The target was an antitoxin of the MbcA/ParS/Xre family from Achromobacter, possibly a single domain of the full protein. Its binding site combined helical surface with the adjoining loops, and the binder was a nanobody.

Target sequence: MPQPGPVAMSREYVVALYRGLRIVWLAELVFGDRDAARAWLDHPKVRLQGRAPLDTARTAREADLLERWLITIDEGNLI

Starting nanobody: QVQLVESGGGLVQPGGSLRLSCAASGIISSITRMGWYRQAPGKQRELVARSTSGGSTNYADSVKGRFTISRDNDKSTVYLQMNSLKPEDTAVYYCNIMSLGRRTGDVEQSWGQGTQVTVSS

Structure prediction before any mutation:
Amino acid sequence: MPQPGPVAMSREYVVALYRGLRIVWLAELVFGDRDAARAWLDHPKVRLQGRAPLDTARTAREADLLERWLITIDEGNLI
Amino acid sequence: QVQLVESGGGLVQPGGSLRLSCAASGIISSITRMGWYRQAPGKQRELVARSTSGGSTNYADSVKGRFTISRDNDKSTVYLQMNSLKPEDTAVYYCNIMSLGRRTGDVEQSWGQGTQVTVSS
């Protein structure tokens, strides 16, 4: 691989970026509106101890929890 | 609080048509998704058709080509045009609306009381 530019792309960074993109895409599908999805993703949640969902999508465990939460919302089961 | 009123159900012969309406009242500007579900006796509730504010639509395979969801954004009303009705379409049809507060990021879903559709000769 050529030398990376100013920002090095580690495997961990790429995987974390992928998790974030997947969560954004899923939220857009669930809410059906890009602006609505961003509002949900960017606002603090009591369930996340005051963190916004997008800020928690960096670990595999938290991304899985967010996915399950979004699927629950999609199925009409609000929590 | 969003309140939903369904109408348009009834008794129809096989091959007939019905148009369901679901009118939403209350805080309407935050509605992002509207849809129709149905539940036949002894069965689980299933999605029939869904429309999003982004313009996408989804249909259950069993109704594709026969049912059409549409919405009137000015009236916050969603419609389900049901053509070529079959006895298997007999069920209570429920409207579902999802809304999201842009300031709060809070999601809310509302369900209507249901409207009976019976397809029988």
């Amino acid at each position: 691989m050529p030398q990376p530019g100013p920002v090095a792309m580690s495997r961990e960074y790429v995987v974390a970026l992928y998790r974030g993109l997947r969560i954004v895409w899923l939220a857009e599908l669930v809410f059906g509106d890009r602006d609505a999805a961003r509002a949900w993703l960017d606002h603090p949640k009591v369930r996340l101890q005051g963190r916004a969902p997008l800020d928690t999508a960096r670990t595999a465990r938290e991304a899985d929890l967010l996915e399950r939460w979004l699927i629950t919302i999609d199925e009409g089961n609000l929590i | 609080q969003v309140q939903l009123v369904e109408s348009g159900g009834g008794l129809v012969q096989p091959g007939g048509s019905l148009r369901l309406s679901c009118a939403a009242s209350g805080i309407i500007s935050s509605i992002t998704r509207m849809g129709w579900y149905r539940q036949a006796p002894g069965k689980q509730r299933e999605l029939v058709a869904r429309s999003t504010s982004g313009g996408s639509t989804n249909y259950a395979d069993s109704v594709k080509g026969r049912f059409t969801i549409s919405r009137d954004n000015d009236k916050s009303t969603v419609y389900l045009q049901m053509n070529s009705l079959k006895p298997e379409d007999t069920a209570v049809y429920y409207c579902n609306i999802m809304s999201l507060g842009r300031r709060t990021g809070d999601v809310e879903q509302s369900w209507g009381q249901g409207t009976q559709v019976t397809v029988s000769s």

Residues are numbered sequentially along each chain, not by an antibody scheme. All structures and all changes in binding were computed, and none was checked by experiment.

In the starting model, the nanobody's Met98, Leu100 and Val107 in CDR3 covered a nonpolar patch around the target's Phe31, Ala36, Trp40 and Ile73. Its Arg33 in CDR1 and Arg50 in CDR2 formed salt bridges with target Asp74. CDR2 also lay against the target loop at Gly32 and Asp33, while CDR3 made backbone hydrogen bonds to target His43 and Lys45. Each design was built on the running best and compared with it, beginning with this nanobody.

Variant G54D, assessed against the target, showed essentially no change in predicted affinity. Gly54 in CDR2 had only grazed target Gly32, whereas the aspartate packed against it and made a backbone-to-backbone hydrogen bond. Binder Arg102 also reached target Ala36, but binder Thr52 lost its own hydrogen bond to Gly32. The gains and the loss may have cancelled, and the substitution was not kept.

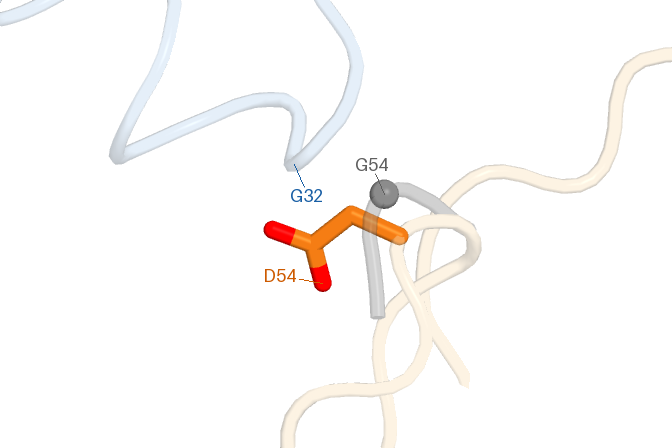
G54D beside target Gly32, with the old side chain in gray, the new one in orange and target residues in blue. Here and below, any dashes link polar atoms that lie close in one sampled model; a bond that most other predictions lack is treated as absent in the text.

The CDR3 substitution G105D weakened predicted binding. Gly105 had hydrogen-bonded through its backbone to target Lys45, and with aspartate there the complex could not be modelled reliably. That left no contacts to explain the loss, although a short, charged side chain is costly to shield from water unless it finds a well-placed partner.

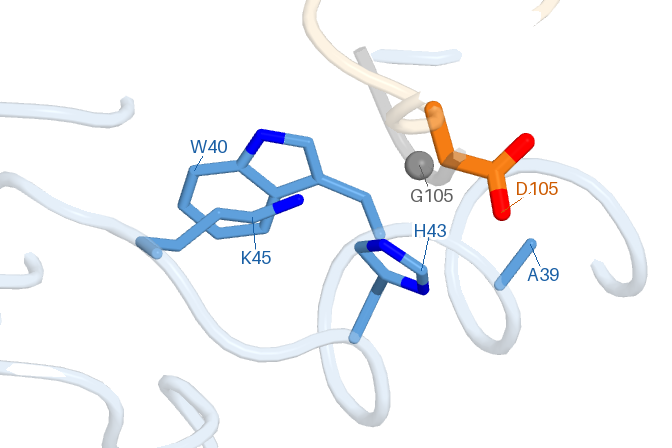
G105D with target Ala39, Trp40, His43 and Lys45.

T104I appeared inconsequential for modelled binding. Thr104 in CDR3 had lain at the fringe of target His43 and Lys45, and the more hydrophobic isoleucine packed against His43. Other contacts shifted, with binder Thr32 moving from target Ala36 to Asp33 and binder Leu100 leaving target Phe31. The added packing brought no net benefit, so threonine stayed.

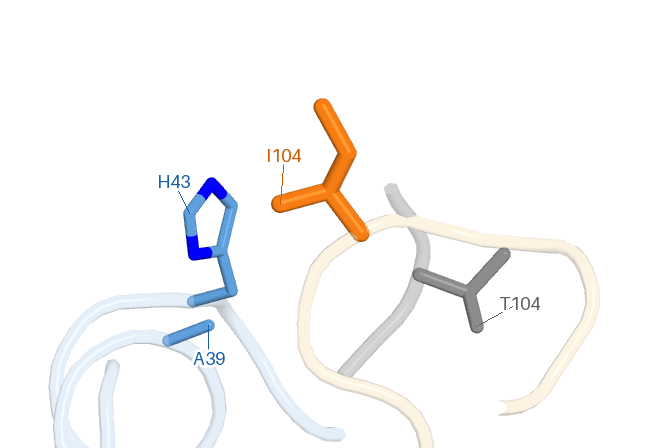
T104I with target Ala39 and His43.

Variant T104D came out with a loss in predicted affinity. Threonine's light contact with target His43 and Lys45 was at stake again, but this design gave no dependable binding geometry. Since threonine and isoleucine were both tolerated, the position may prefer an uncharged or β-branched residue. A nearby target lysine was not enough to make an acid favorable.

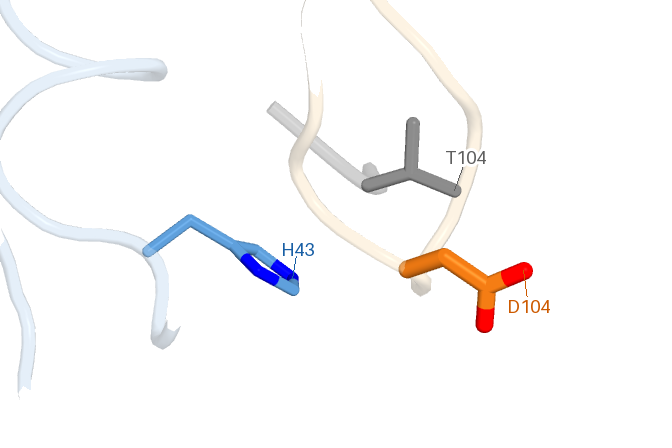
T104D beside target His43.

G54N in CDR2 left predicted binding much as it was. Where glycine had scarcely reached target Gly32, asparagine hydrogen-bonded to its backbone, and binder Thr52 again gave up its bond to that residue. As with aspartate, one hydrogen bond seemed simply to replace another. The starting nanobody remained the running best.

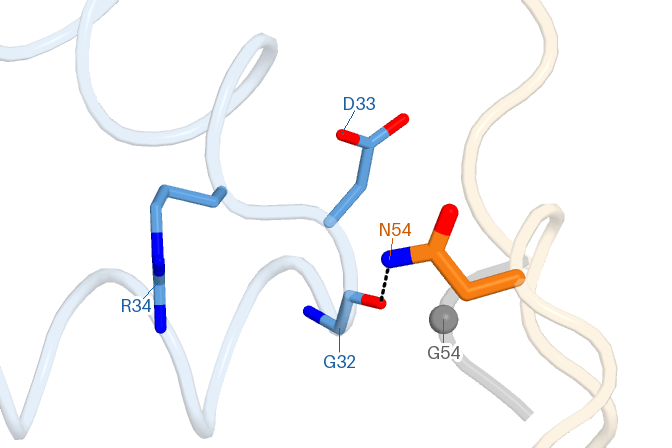
G54N with target Gly32, Asp33 and Arg34.

S56I+D106E appeared beneficial to modelled binding and became the running best. Neither Ser56 in CDR2 nor Asp106 in CDR3 had made a lasting contact with the target. Ile56 packed against target Gly32, where the lack of a side chain lets a nonpolar group approach the backbone. Glu106, one methylene longer than aspartate, just reached target Pro44 and Lys45, and binder Arg102 gained packing on target Ala36. Extra reach may have helped at either position, but the two substitutions were never tested separately.

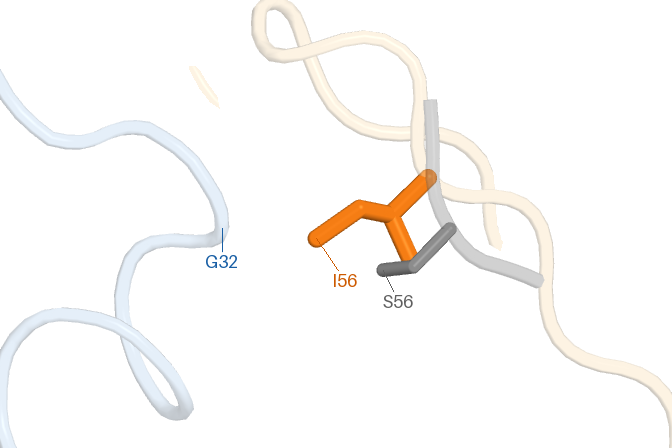
S56I, one substitution of the pair, beside target Gly32.

Variant G105K gave a gain in predicted affinity and was carried forward. Lysine preserved the backbone hydrogen bond that glycine had made to target Lys45 and added packing against target Ala39 and His43. Binder Glu106 now rested on Lys45, and binder Gly54 gained a backbone hydrogen bond to target Asp33. The gain came even though binder Arg102 lost its salt bridge to Asp33 and its packing on target Asp35 and Ala36. Lysine's long aliphatic stem can lie along a surface while its charge stays in water, which could explain why it suited a position where aspartate had not.

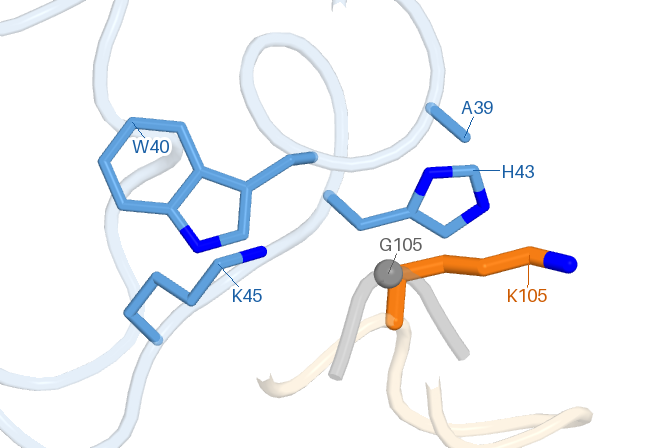
G105K with target Ala39, Trp40, His43 and Lys45.

R33N+G55F, spanning CDR1 and CDR2, greatly weakened predicted binding. Binder Arg33 had formed a salt bridge with target Asp74 and hydrogen-bonded to the backbones of Val30 and Asp74. The shorter, neutral asparagine made only a hydrogen bond to the backbone of target Ile73. Phe55 found no stable partner, whereas glycine had at least brushed target Gly32, and binder Thr52 lost its hold on Gly32 too. Removing the salt bridge was a plausible cause, but the phenylalanine could also have disturbed CDR2.

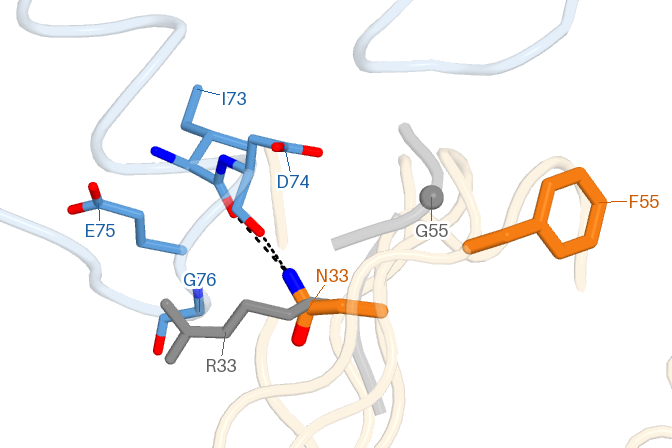
R33N+G55F with target Ile73, Asp74, Glu75 and Gly76, the previous binder superimposed on the new pose.

S53K appeared detrimental to modelled binding. Ser53 in CDR2 had hydrogen-bonded to target Asp33. Lysine might have been expected to form a salt bridge there, but it only packed against the aspartate. Binder Gly54 also lost its backbone bond to Asp33, and binder Ile56 came off target Gly32. A short hydroxyl side chain apparently fitted this close approach better than a long, positively charged one.

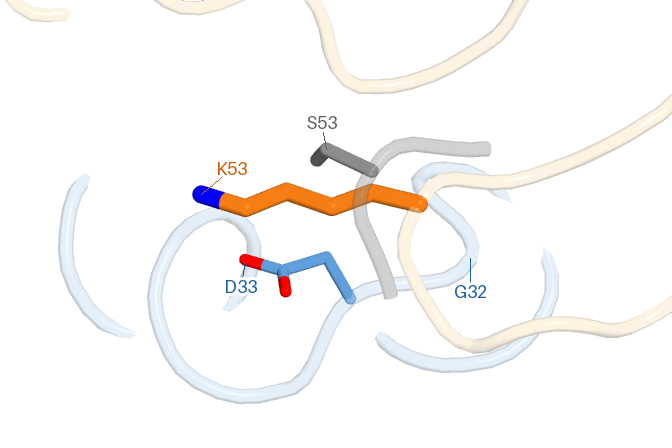
S53K with target Gly32 and Asp33.

Variant T32L+L100R showed a large loss in predicted affinity. In the running best, Thr32 in CDR1 packed on target Ala36, and Leu100 in CDR3 covered target Phe31, Ala36 and Trp40. No trustworthy model of the new complex emerged. Placing a charge on that nonpolar patch was probably costly, and the larger residue at binder position 32 may have added crowding, but the pair could not apportion the loss.

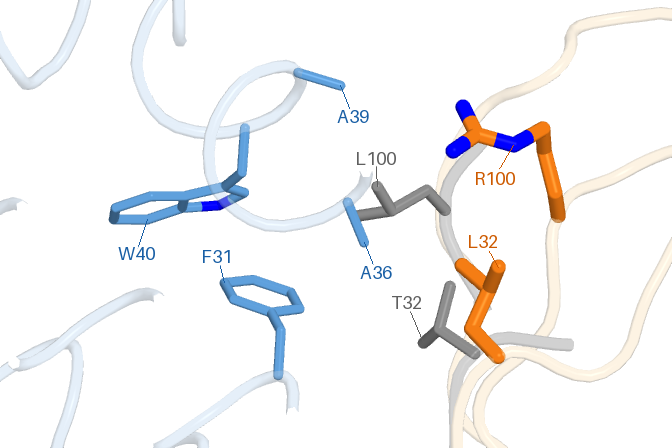
T32L+L100R superimposed on the earlier design's pose, with target Phe31, Ala36, Ala39 and Trp40.

The CDR1 substitution T32V strengthened predicted binding and joined the running best. Valine has nearly the shape of threonine, with a methyl group in place of the hydroxyl. It kept the packing on target Ala36 and added target Phe31, although binder Leu100 lost contact with that ring. The likely benefit was a better match to a nonpolar surface without added bulk.

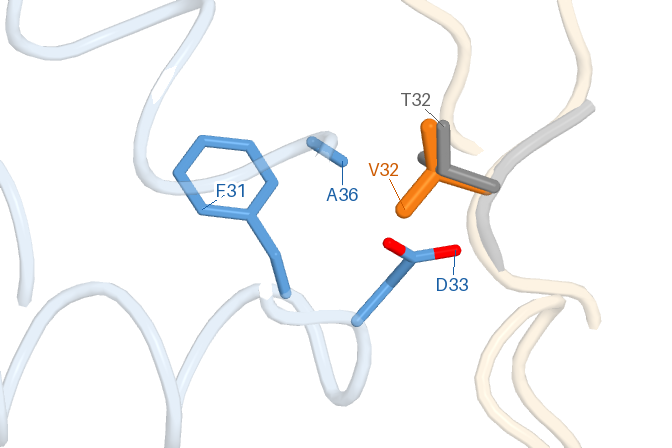
T32V with target Phe31, Asp33 and Ala36.

G54L appeared highly detrimental to modelled binding. By this stage, Gly54 in CDR2 was making backbone hydrogen bonds to target Gly32 and Asp33. Leucine replaced these with packing on Asp33, and binder Ile56 lost its contact with Gly32. In the framework, binder Tyr37 gained packing on target Gly76 while Trp111 lost its hydrogen bond there, suggesting that the whole nanobody had shifted. Aspartate and asparagine had been tolerated at position 54, but in the starting design, where CDR2 was less closely engaged.

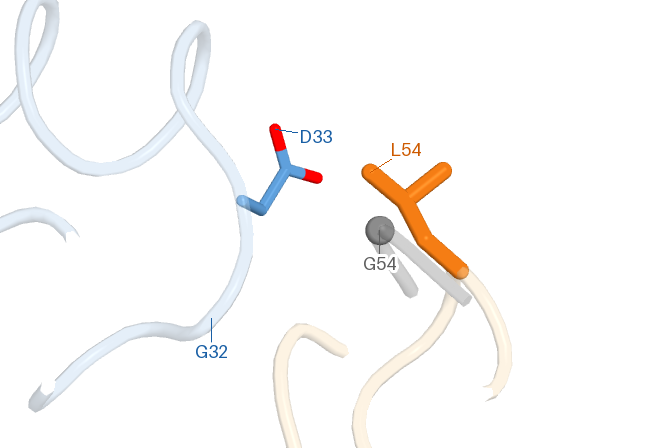
G54L with target Gly32 and Asp33.

Variant V32L came out with a steep loss in predicted affinity. The CDR1 leucine packed on target Phe31 and Ala36 just as valine had, but binder Thr52 and Gly54 lost their hydrogen bonds to the target's Gly32–Asp33 loop. The larger side chain may have propped CDR2 away from the surface. This also showed that leucine alone could be damaging here, so the earlier T32L+L100R result could not be attributed solely to arginine.

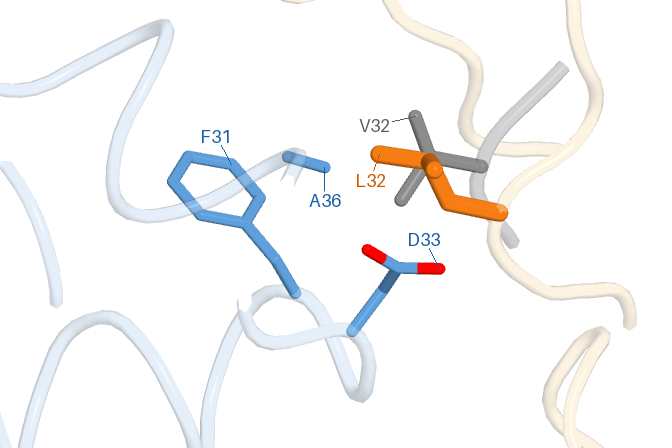
V32L with target Phe31, Asp33 and Ala36.

Q109H in CDR3 left predicted binding essentially unchanged. Like glutamine, histidine hydrogen-bonded to the backbone of target Ile73 and packed on target Gly76, while binder Met98 lost contact with Ile73. Both side chains can donate a hydrogen bond, which probably made them interchangeable here. Glutamine was retained.

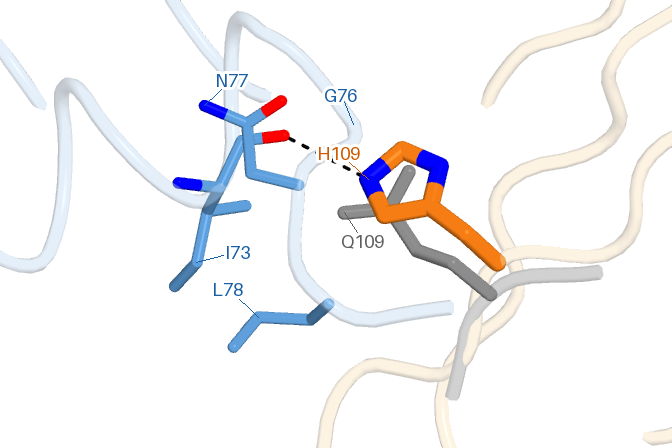
Q109H with target Ile73, Gly76, Asn77 and Leu78.

G54S appeared unfavorable for modelled binding. The CDR2 serine hydrogen-bonded to the backbone of target Gly32, but glycine's backbone bonds to Gly32 and Asp33 were gone, as was the packing of binder Ile56 on Gly32. The loss was smaller than with leucine, consistent with a loop that, once closely seated, had little room for any side chain at position 54.

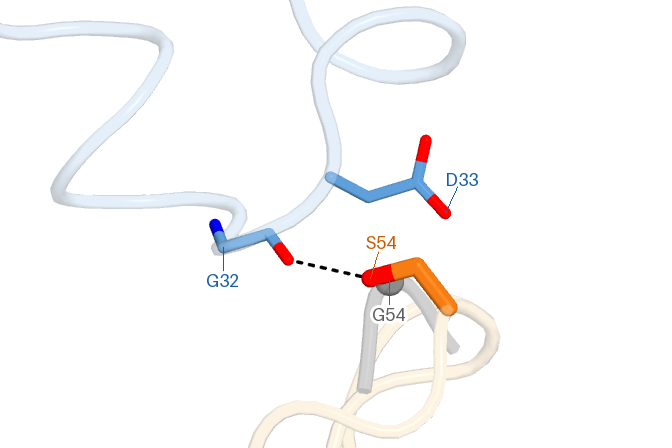
G54S with target Gly32 and Asp33.

Variant L100W showed a large loss in predicted affinity. Leu100 in CDR3 had packed against target Ala36 and Trp40, and with tryptophan the nanobody could not be placed with confidence. The cause was therefore uncertain, but the indole ring may have been too bulky for a space that leucine already filled.

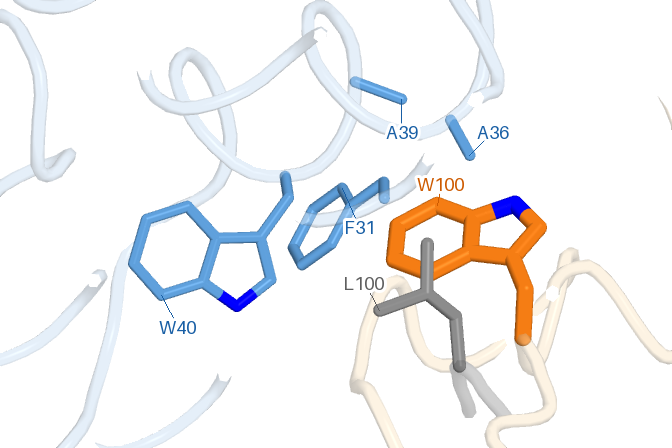
L100W with target Phe31, Ala36, Ala39 and Trp40.

The best design overall was T32V+S56I+G105K+D106E. It was predicted to bind far better than the starting nanobody, and its interface was modelled with confidence.

Final nanobody: QVQLVESGGGLVQPGGSLRLSCAASGIISSIVRMGWYRQAPGKQRELVARSTSGGITNYADSVKGRFTISRDNDKSTVYLQMNSLKPEDTAVYYCNIMSLGRRTKEVEQSWGQGTQVTVSS

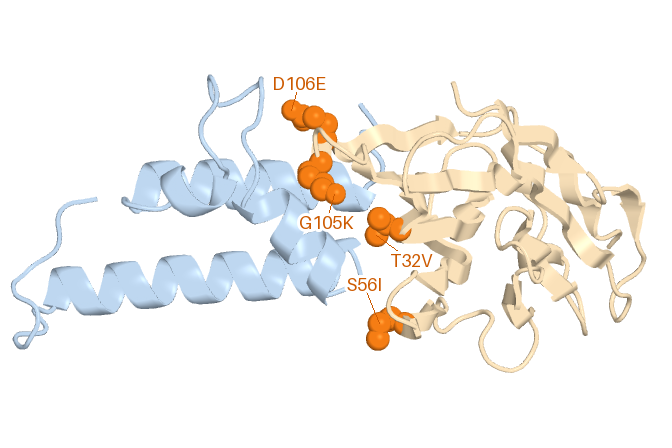
The whole final complex, with the target in pale blue, the nanobody in pale orange and the side chains that differ from the start as orange spheres.

Taken together, the predictions favored modestly sized nonpolar residues over the target's Phe31, Ala36, Trp40 and Ile73: valine at binder position 32 and leucine at 100, supported by Met98 and Val107. Binder Arg33 and Arg50 supplied positive charge opposite target Asp74, though neither was tested alone. Against the target's Gly32–Asp33 loop, the favored CDR2 kept Thr52, Ser53 and Gly54 small and close enough to hydrogen-bond, with Ile56 packing alongside. Toward target Ala39, His43 and Lys45, the models preferred a long lysine at binder position 105, accompanied by Glu106, which had entered together with Ile56. Glutamine or histidine served at binder position 109 to bond to the backbone of target Ile73, and framework Arg45 and Trp111 covered the edge at target Gly76 and Leu78.

The predictions argued against aspartate at binder positions 104 and 105, lysine at 53, leucine at 32, tryptophan at 100, and leucine or serine at 54 once CDR2 was closely seated. Overall, they favored added packing that left the hydrogen bonds to the target's backbone intact.